Client: What surface does my antibody Fv cover on this bacterial ATP-binding protein?

Target: MSRPVRHTLRMATPPGDVNTVHDMLEQVWNDVPEIGPEDRLKFEIAVIELASNVMRHADTGTGVVCALVVQTYPDRITATLSDSGEPGDVTLAGRTLPEDALAESGRGIPLIQALVDELRYDSDDGFNHWHITRTLGG

Starting design: VH: QITLKESGPTLVKPTQTLTLTCTFSGFSGKYGSRYISWIRQPPGKALEWLALIYSKGLIFNNPSLKSRLTVTKDTSKNQVVLTMTNMDPVDTATYYCARGESISLFDYWGQGTLVTVSS VL: DIQMTQSPSSLSTSVGDRVTITCRASQGIGSAVAWYQQKPGKAPKLLIYEASSLQSGVASRFSGSGSGTDFTFTISSLQPEDVATYFCQQTYPLPLTFGQGTKLEIK

Backbone model:
């Protein structure tokens, strides 16, 4: 069992924004150069779109605290985005989300689901957790 | 302050290749132009989304036109270029470039350029 | 591909009136709808996103509602400067598609 390469970003918005996420992902690519350019771009768009949605929905004037964990395995790359915003539809928690479930909840980012192999949502102790998995080398 | 401007020929003959350039400015941060789309509007008809280019060169084309479209981006010149082959009179339209804050929301548009395709 | 069908195709009403425009998606899209205003010879202007969220700098008389397949755009009290064509846009999935528009005029 190989251990993943792990990168972690913690931020509050404001002042953090999606440019901070872009910069973190550039560090991931520098540290794991074997990931091909198509996998990098598709994963990056998925993560950026998810982060943009969290930041857009959560800003009611008090800001949002976010954590992003990216783990790179030989065969896959994963991202977990956690935020302190209002809970999503808790009936979806603990499941791999079908494409229409995110659209039905009003948090739909259909392109994310087309770019990755799995999108999952959990709600835990006042935090939302979004999980993305993309198979590499496909 | 954010601006986009379309430039290129206004008259094209059938079967020719159209090349349009979108020049943009005023975006904050190096990722501010990360989603640029081409959208057209035939006279009196609905808008039609043509293609989108992500800041690092990933392209999404409307499947109905995929074989005819090429989109490129030169961030050093702040330009996105649309090339569309085998033009036909039905392609007569006002062509816009637009910036998406997200991949699908167009919050800034160019003024548009009318391209007429006729003999 | 998702088809967006607007009604009515045109509407003539008086200043101060409430205006309602509807848009129907050919399949469920949750809240993945935006609304645009387009004045003659001008590019569209984004008014509403995610079915009901008001874009920054847009007047509060504009609103949107709905989810699934049926969406409504409302102007609470029509002003002379609101004469335009209004479009809905499906924002999910690709390819992005637009409604055919509703031309709004003042009597």

Consultant: A mostly helical face mixing charged and hydrophobic side chains. All structures and binding outcomes here are computed, not measured. Numbering runs sequentially along each chain; I label antibody residues heavy or light, and unlabelled ones are the target's.

Client: Tighter or looser binding after the first trial, heavy S102->T/light E50->R?

Consultant: Looser, by prediction. Heavy S102 grazes E49 and R56, while light E50 hydrogen-bonds to H57. The variant has no reliable pose. Arginine near R56 may be repelled, but neither edit is isolated.

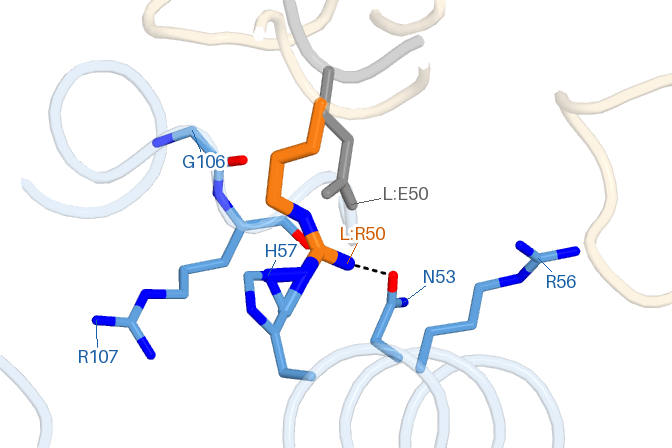
Light E50->R near target R56 and H57, with the old side chain gray, the new orange and target residues blue. In every panel, a dashed line is a polar contact in that particular model; the text goes by what most predictions agree on, which may be fewer bonds.

Client: Does heavy S55->Y bring stronger binding than the start?

Consultant: Yes, far stronger predicted binding, making this the working design. The CDR-H2 serine has no steady contact, whereas tyrosine reaches H22. Heavy R34 also gains a hydrogen bond to H22, and heavy Y54 settles against E44, so the ring may organize its neighbors.

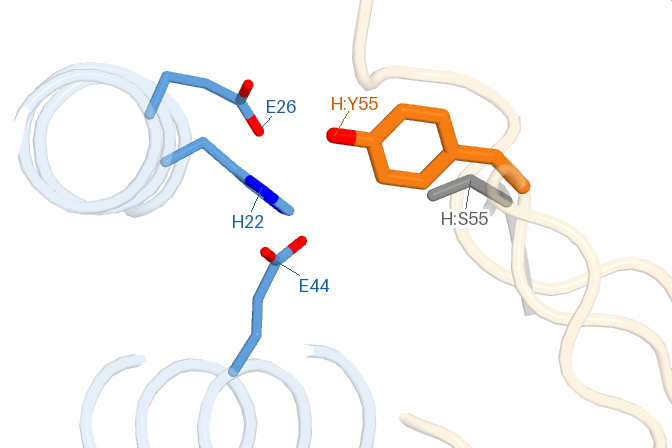
Heavy S55->Y near target H22, E26 and E44.

Client: Is the binder improved by heavy K56->S?

Consultant: It appears not; predicted binding worsens greatly. Lysine forms salt bridges with E26 and E44 and lies against L41. Serine has neither the charge nor the reach, which probably explains why no dependable pose emerges.

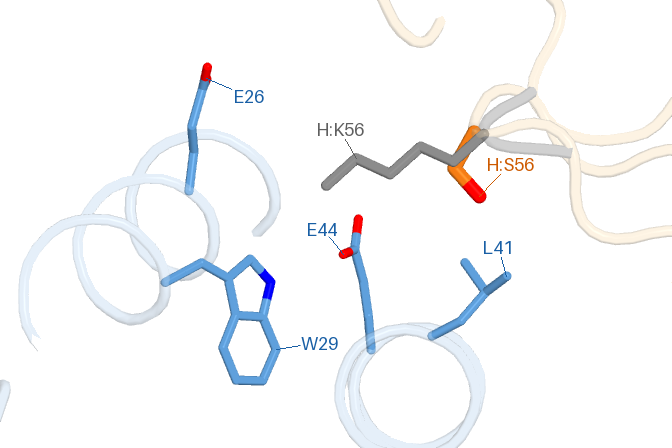
Heavy K56->S near target E26, L41 and E44.

Client: What is the net effect of heavy Y54->R/heavy E101->H?

Consultant: A large predicted loss. Heavy Y54 rests on L41, E44 and I45 and hydrogen-bonds to E44; heavy E101 has no stable contact. Losing the ring is the likelier cause, but the edits come together and the variant's placement is uncertain.

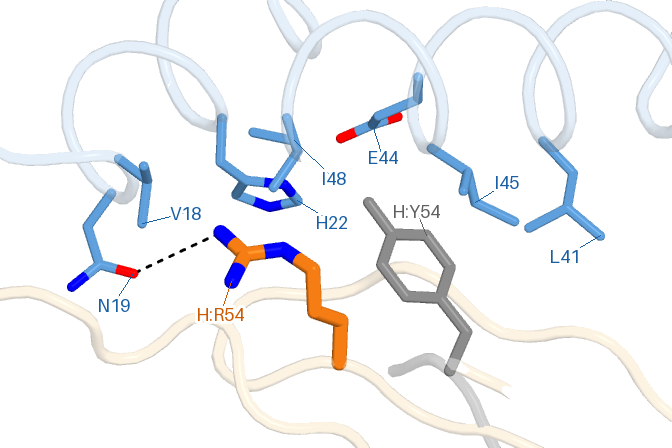
Heavy Y54->R near target L41, E44 and I45.

Client: Tighter or looser after light E50->A?

Consultant: Neither, really, in the model, so glutamate stays. In the working design it pairs with R56 and hydrogen-bonds to H57; alanine merely brushes H57 and G106. Those polar bonds may barely repay the cost of shedding water.

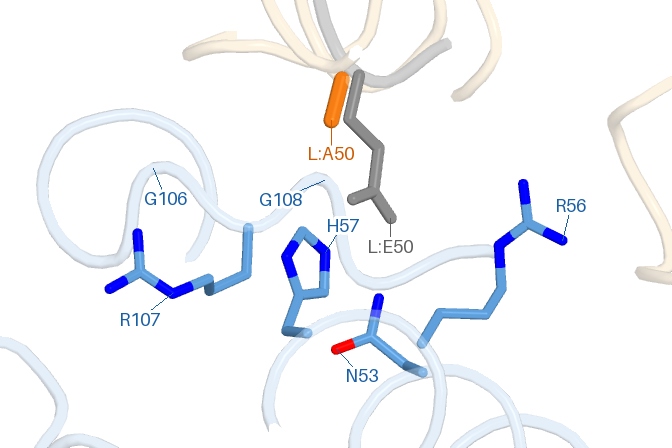
Light E50->A near target R56, H57 and G106.

Client: Does heavy Y35->M/heavy I103->L strengthen binding?

Consultant: No, predicted binding weakens sharply, with no trustworthy pose. Heavy Y35 touches I45 and hydrogen-bonds to E49. Heavy I103 bonds to E49 through its backbone and contacts L111. Methionine lacks the hydroxyl, and leucine's different branching might shift the backbone; either could be responsible.

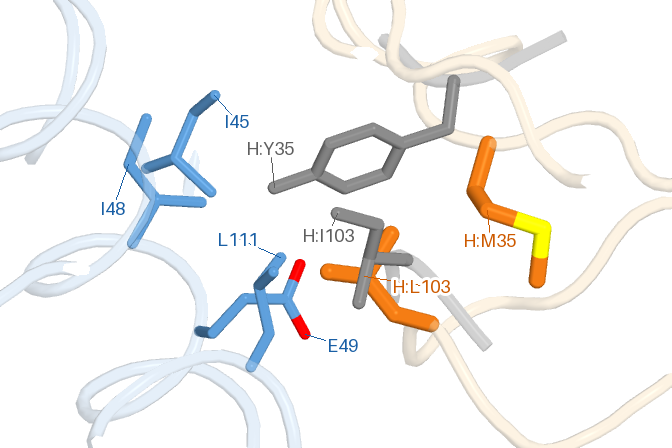
Heavy Y35->M/heavy I103->L near target I45, E49 and L111.

Client: Is the binder improved by heavy L58->F/light A32->S?

Consultant: It appears so in the prediction, and both edits join the working design. Heavy L58 touches only L41, while phenylalanine spans L41, K42 and I45. Light S32 skims G106, where alanine has no steady contact. Light Y49 loses its packing on R56, and light Y92 its hydrogen bond to E99. Broader hydrophobic cover plausibly outweighs that, though neither edit is tested alone.

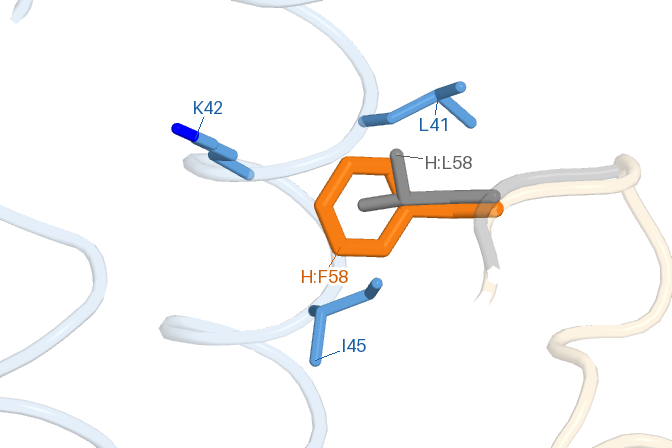
Heavy L58->F near target L41, K42 and I45.

Client: What is the net effect of heavy S102->N?

Consultant: None is predicted, so serine stays. Both small polar residues only graze E49 and R56 from CDR-H3.

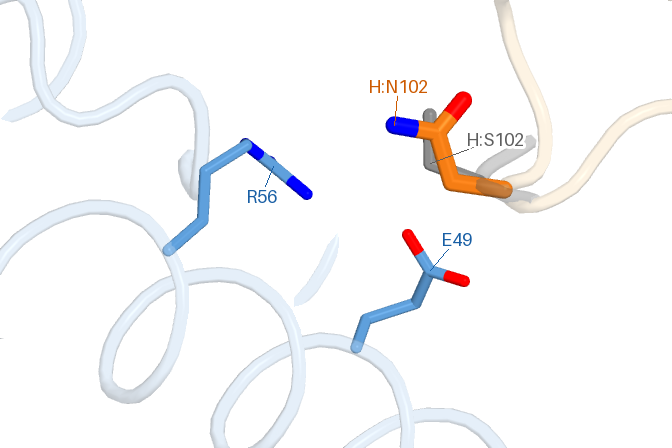
Heavy S102->N near target E49 and R56.

Client: Tighter or looser after light Y49->W?

Consultant: Neither, as modelled, and it isn't kept. This framework tyrosine hardly reaches R56. Tryptophan presses against it, but light E50 loses its salt bridge there, possibly an even trade.

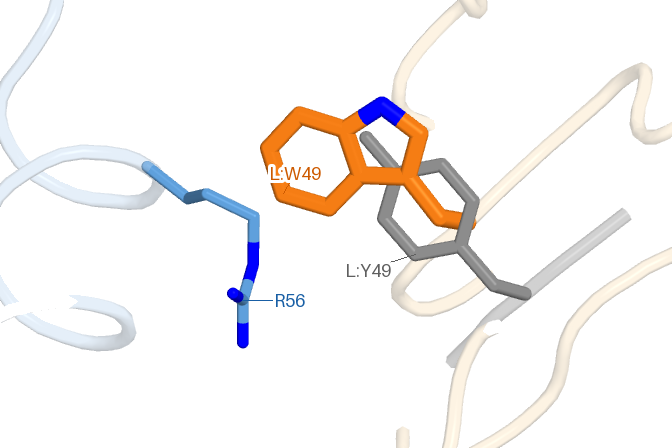
Light Y49->W near target R56.

Client: Does heavy Y31->S/heavy S102->K bind more strongly than the working design?

Consultant: No, computed binding is much weaker. Heavy Y31 lies on N19 and H22 and hydrogen-bonds to D23; serine just brushes N19, and heavy R34 loses hold of H22. Heavy K102 turns glancing contacts into a salt bridge with E49, a hydrogen bond to N53 and packing on R56, yet the pair still loses.

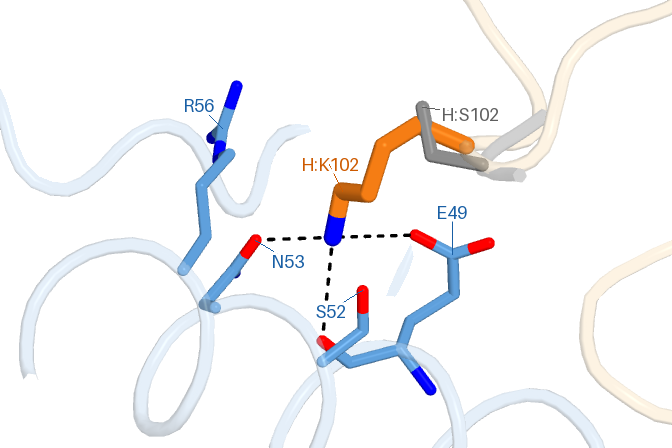
Heavy S102->K near target E49, N53 and R56.

Client: Is the binder improved by heavy Y31->Q alone?

Consultant: It appears not; predicted binding is far worse. Glutamine also only skims N19, and heavy R34 again releases H22, although heavy Y55 gains a hydrogen bond there. This suggests the ring supports the local contacts, and its loss could suffice to explain the previous trial.

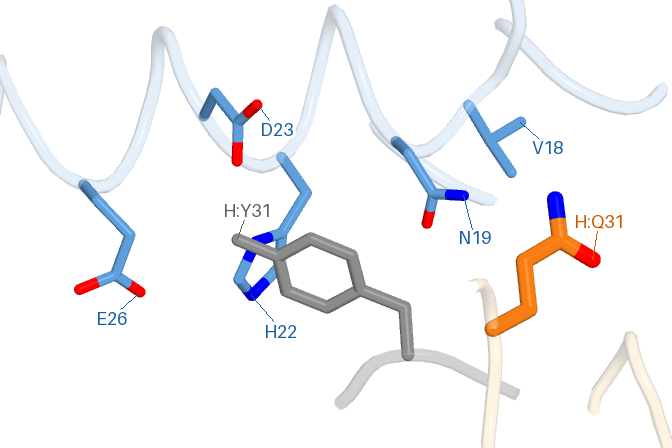
Heavy Y31->Q near target N19, H22 and D23.

Client: What is the net effect of heavy R34->Q?

Consultant: A net loss in predicted binding. This CDR-H1 arginine hydrogen-bonds to N19 and H22 and lies against H22. The shorter glutamine keeps only the bond to H22, and light E50's salt bridge also goes.

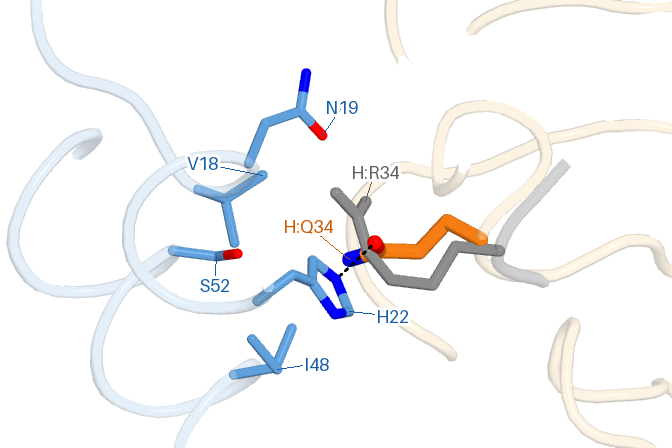
Heavy R34->Q near target N19 and H22.

Client: Tighter or looser after heavy R34->T?

Consultant: Far looser, by prediction. Threonine keeps no steady contact, and light E50's bridge again disappears. New light-chain contacts with R56, G106 and R107 don't compensate. The order of arginine, glutamine, threonine suggests that polar reach matters.

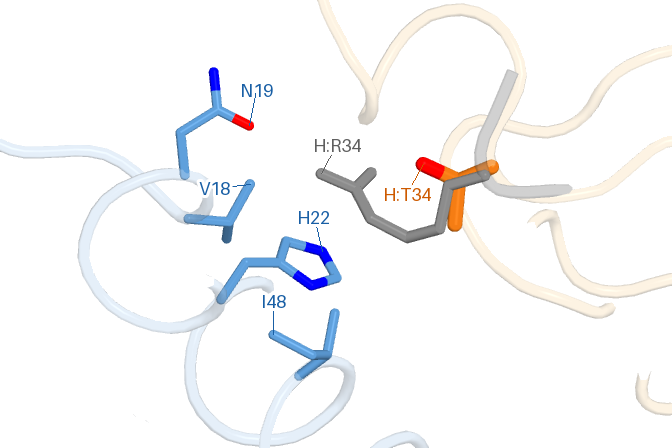
Heavy R34->T near target N19 and H22.

Client: Does heavy Y55->W bring stronger binding?

Consultant: No, modelled binding weakens. Both rings rest on H22, but with tryptophan, heavy R34 loses H22 and heavy F60 loses L115. The extra bulk may displace neighboring contacts.

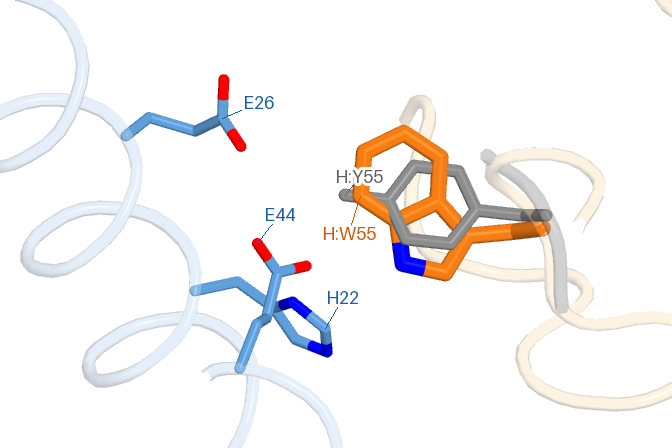
Heavy Y55->W near target H22, E26 and E44.

Client: Is the binder improved by light G30->A?

Consultant: It appears not; predicted binding is about the same, so glycine stays. It skirts A103 and E104 from CDR-L1. Alanine's methyl settles against E104, apparently too small a gain to matter.

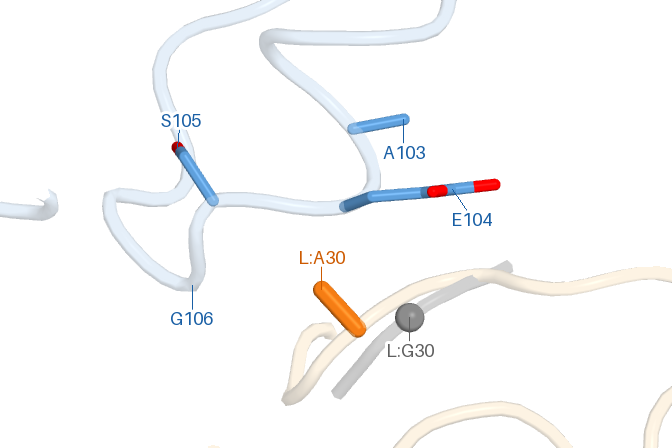
Light G30->A near target A103 and E104.

Client: What is the net effect of light P93->A?

Consultant: A net gain in predicted binding, and the edit is kept. Neither residue steadily touches the target, so contacts don't explain it. Removing proline might let CDR-L3 relax.

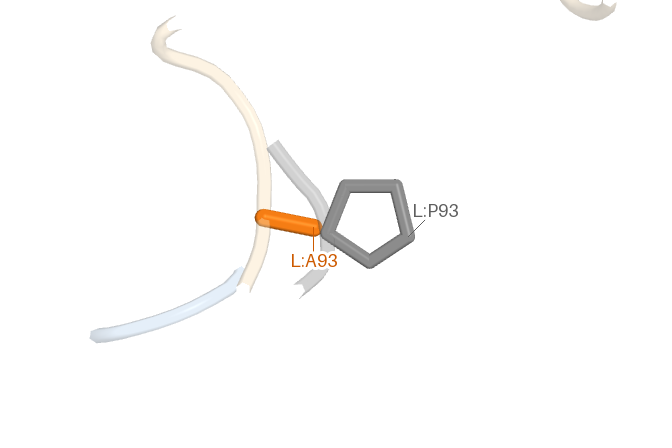
Light P93->A, with no target residue close enough to draw.

Client: Which design comes out best?

Consultant: The one carrying heavy S55->Y/heavy L58->F/light A32->S/light P93->A. It is predicted to bind far better than the start, with moderate confidence in its interface.

Final design: VH: QITLKESGPTLVKPTQTLTLTCTFSGFSGKYGSRYISWIRQPPGKALEWLALIYYKGFIFNNPSLKSRLTVTKDTSKNQVVLTMTNMDPVDTATYYCARGESISLFDYWGQGTLVTVSS VL: DIQMTQSPSSLSTSVGDRVTITCRASQGIGSSVAWYQQKPGKAPKLLIYEASSLQSGVASRFSGSGSGTDFTFTISSLQPEDVATYFCQQTYALPLTFGQGTKLEIK

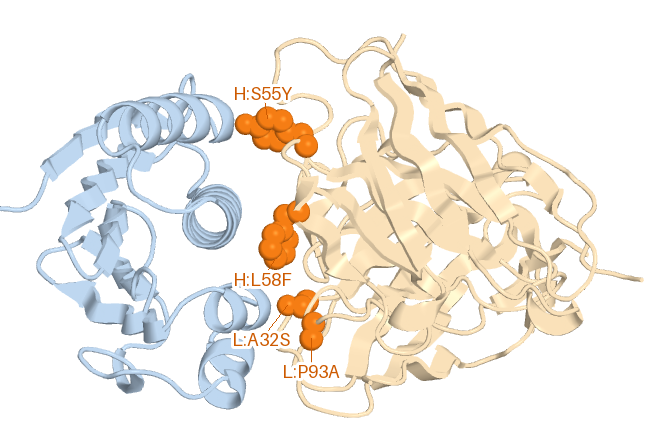
The final complex, target pale blue and binder pale orange, with side chains that differ from the start as orange spheres.

Client: What does this target want from a binder?

Consultant: The predictions favor an interface led by the heavy chain. Around N19, H22 and D23, they prefer tyrosines at heavy 31 and 55 and a long hydrogen-bond donor, arginine, at heavy 34. The acidic E26 and E44 suit heavy K56, while L41 and I45 appear to suit the rings of heavy Y54 and heavy F58. Heavy Y35 and heavy I103 hold E49. Evidence for those last four positions comes from paired edits.

The predictions argue against shortening these anchors, enlarging heavy 55 to tryptophan, and possibly putting positive charge at light 50. They favor alanine over proline at light 93, while extra light-chain packing on R56 or E104 brings little.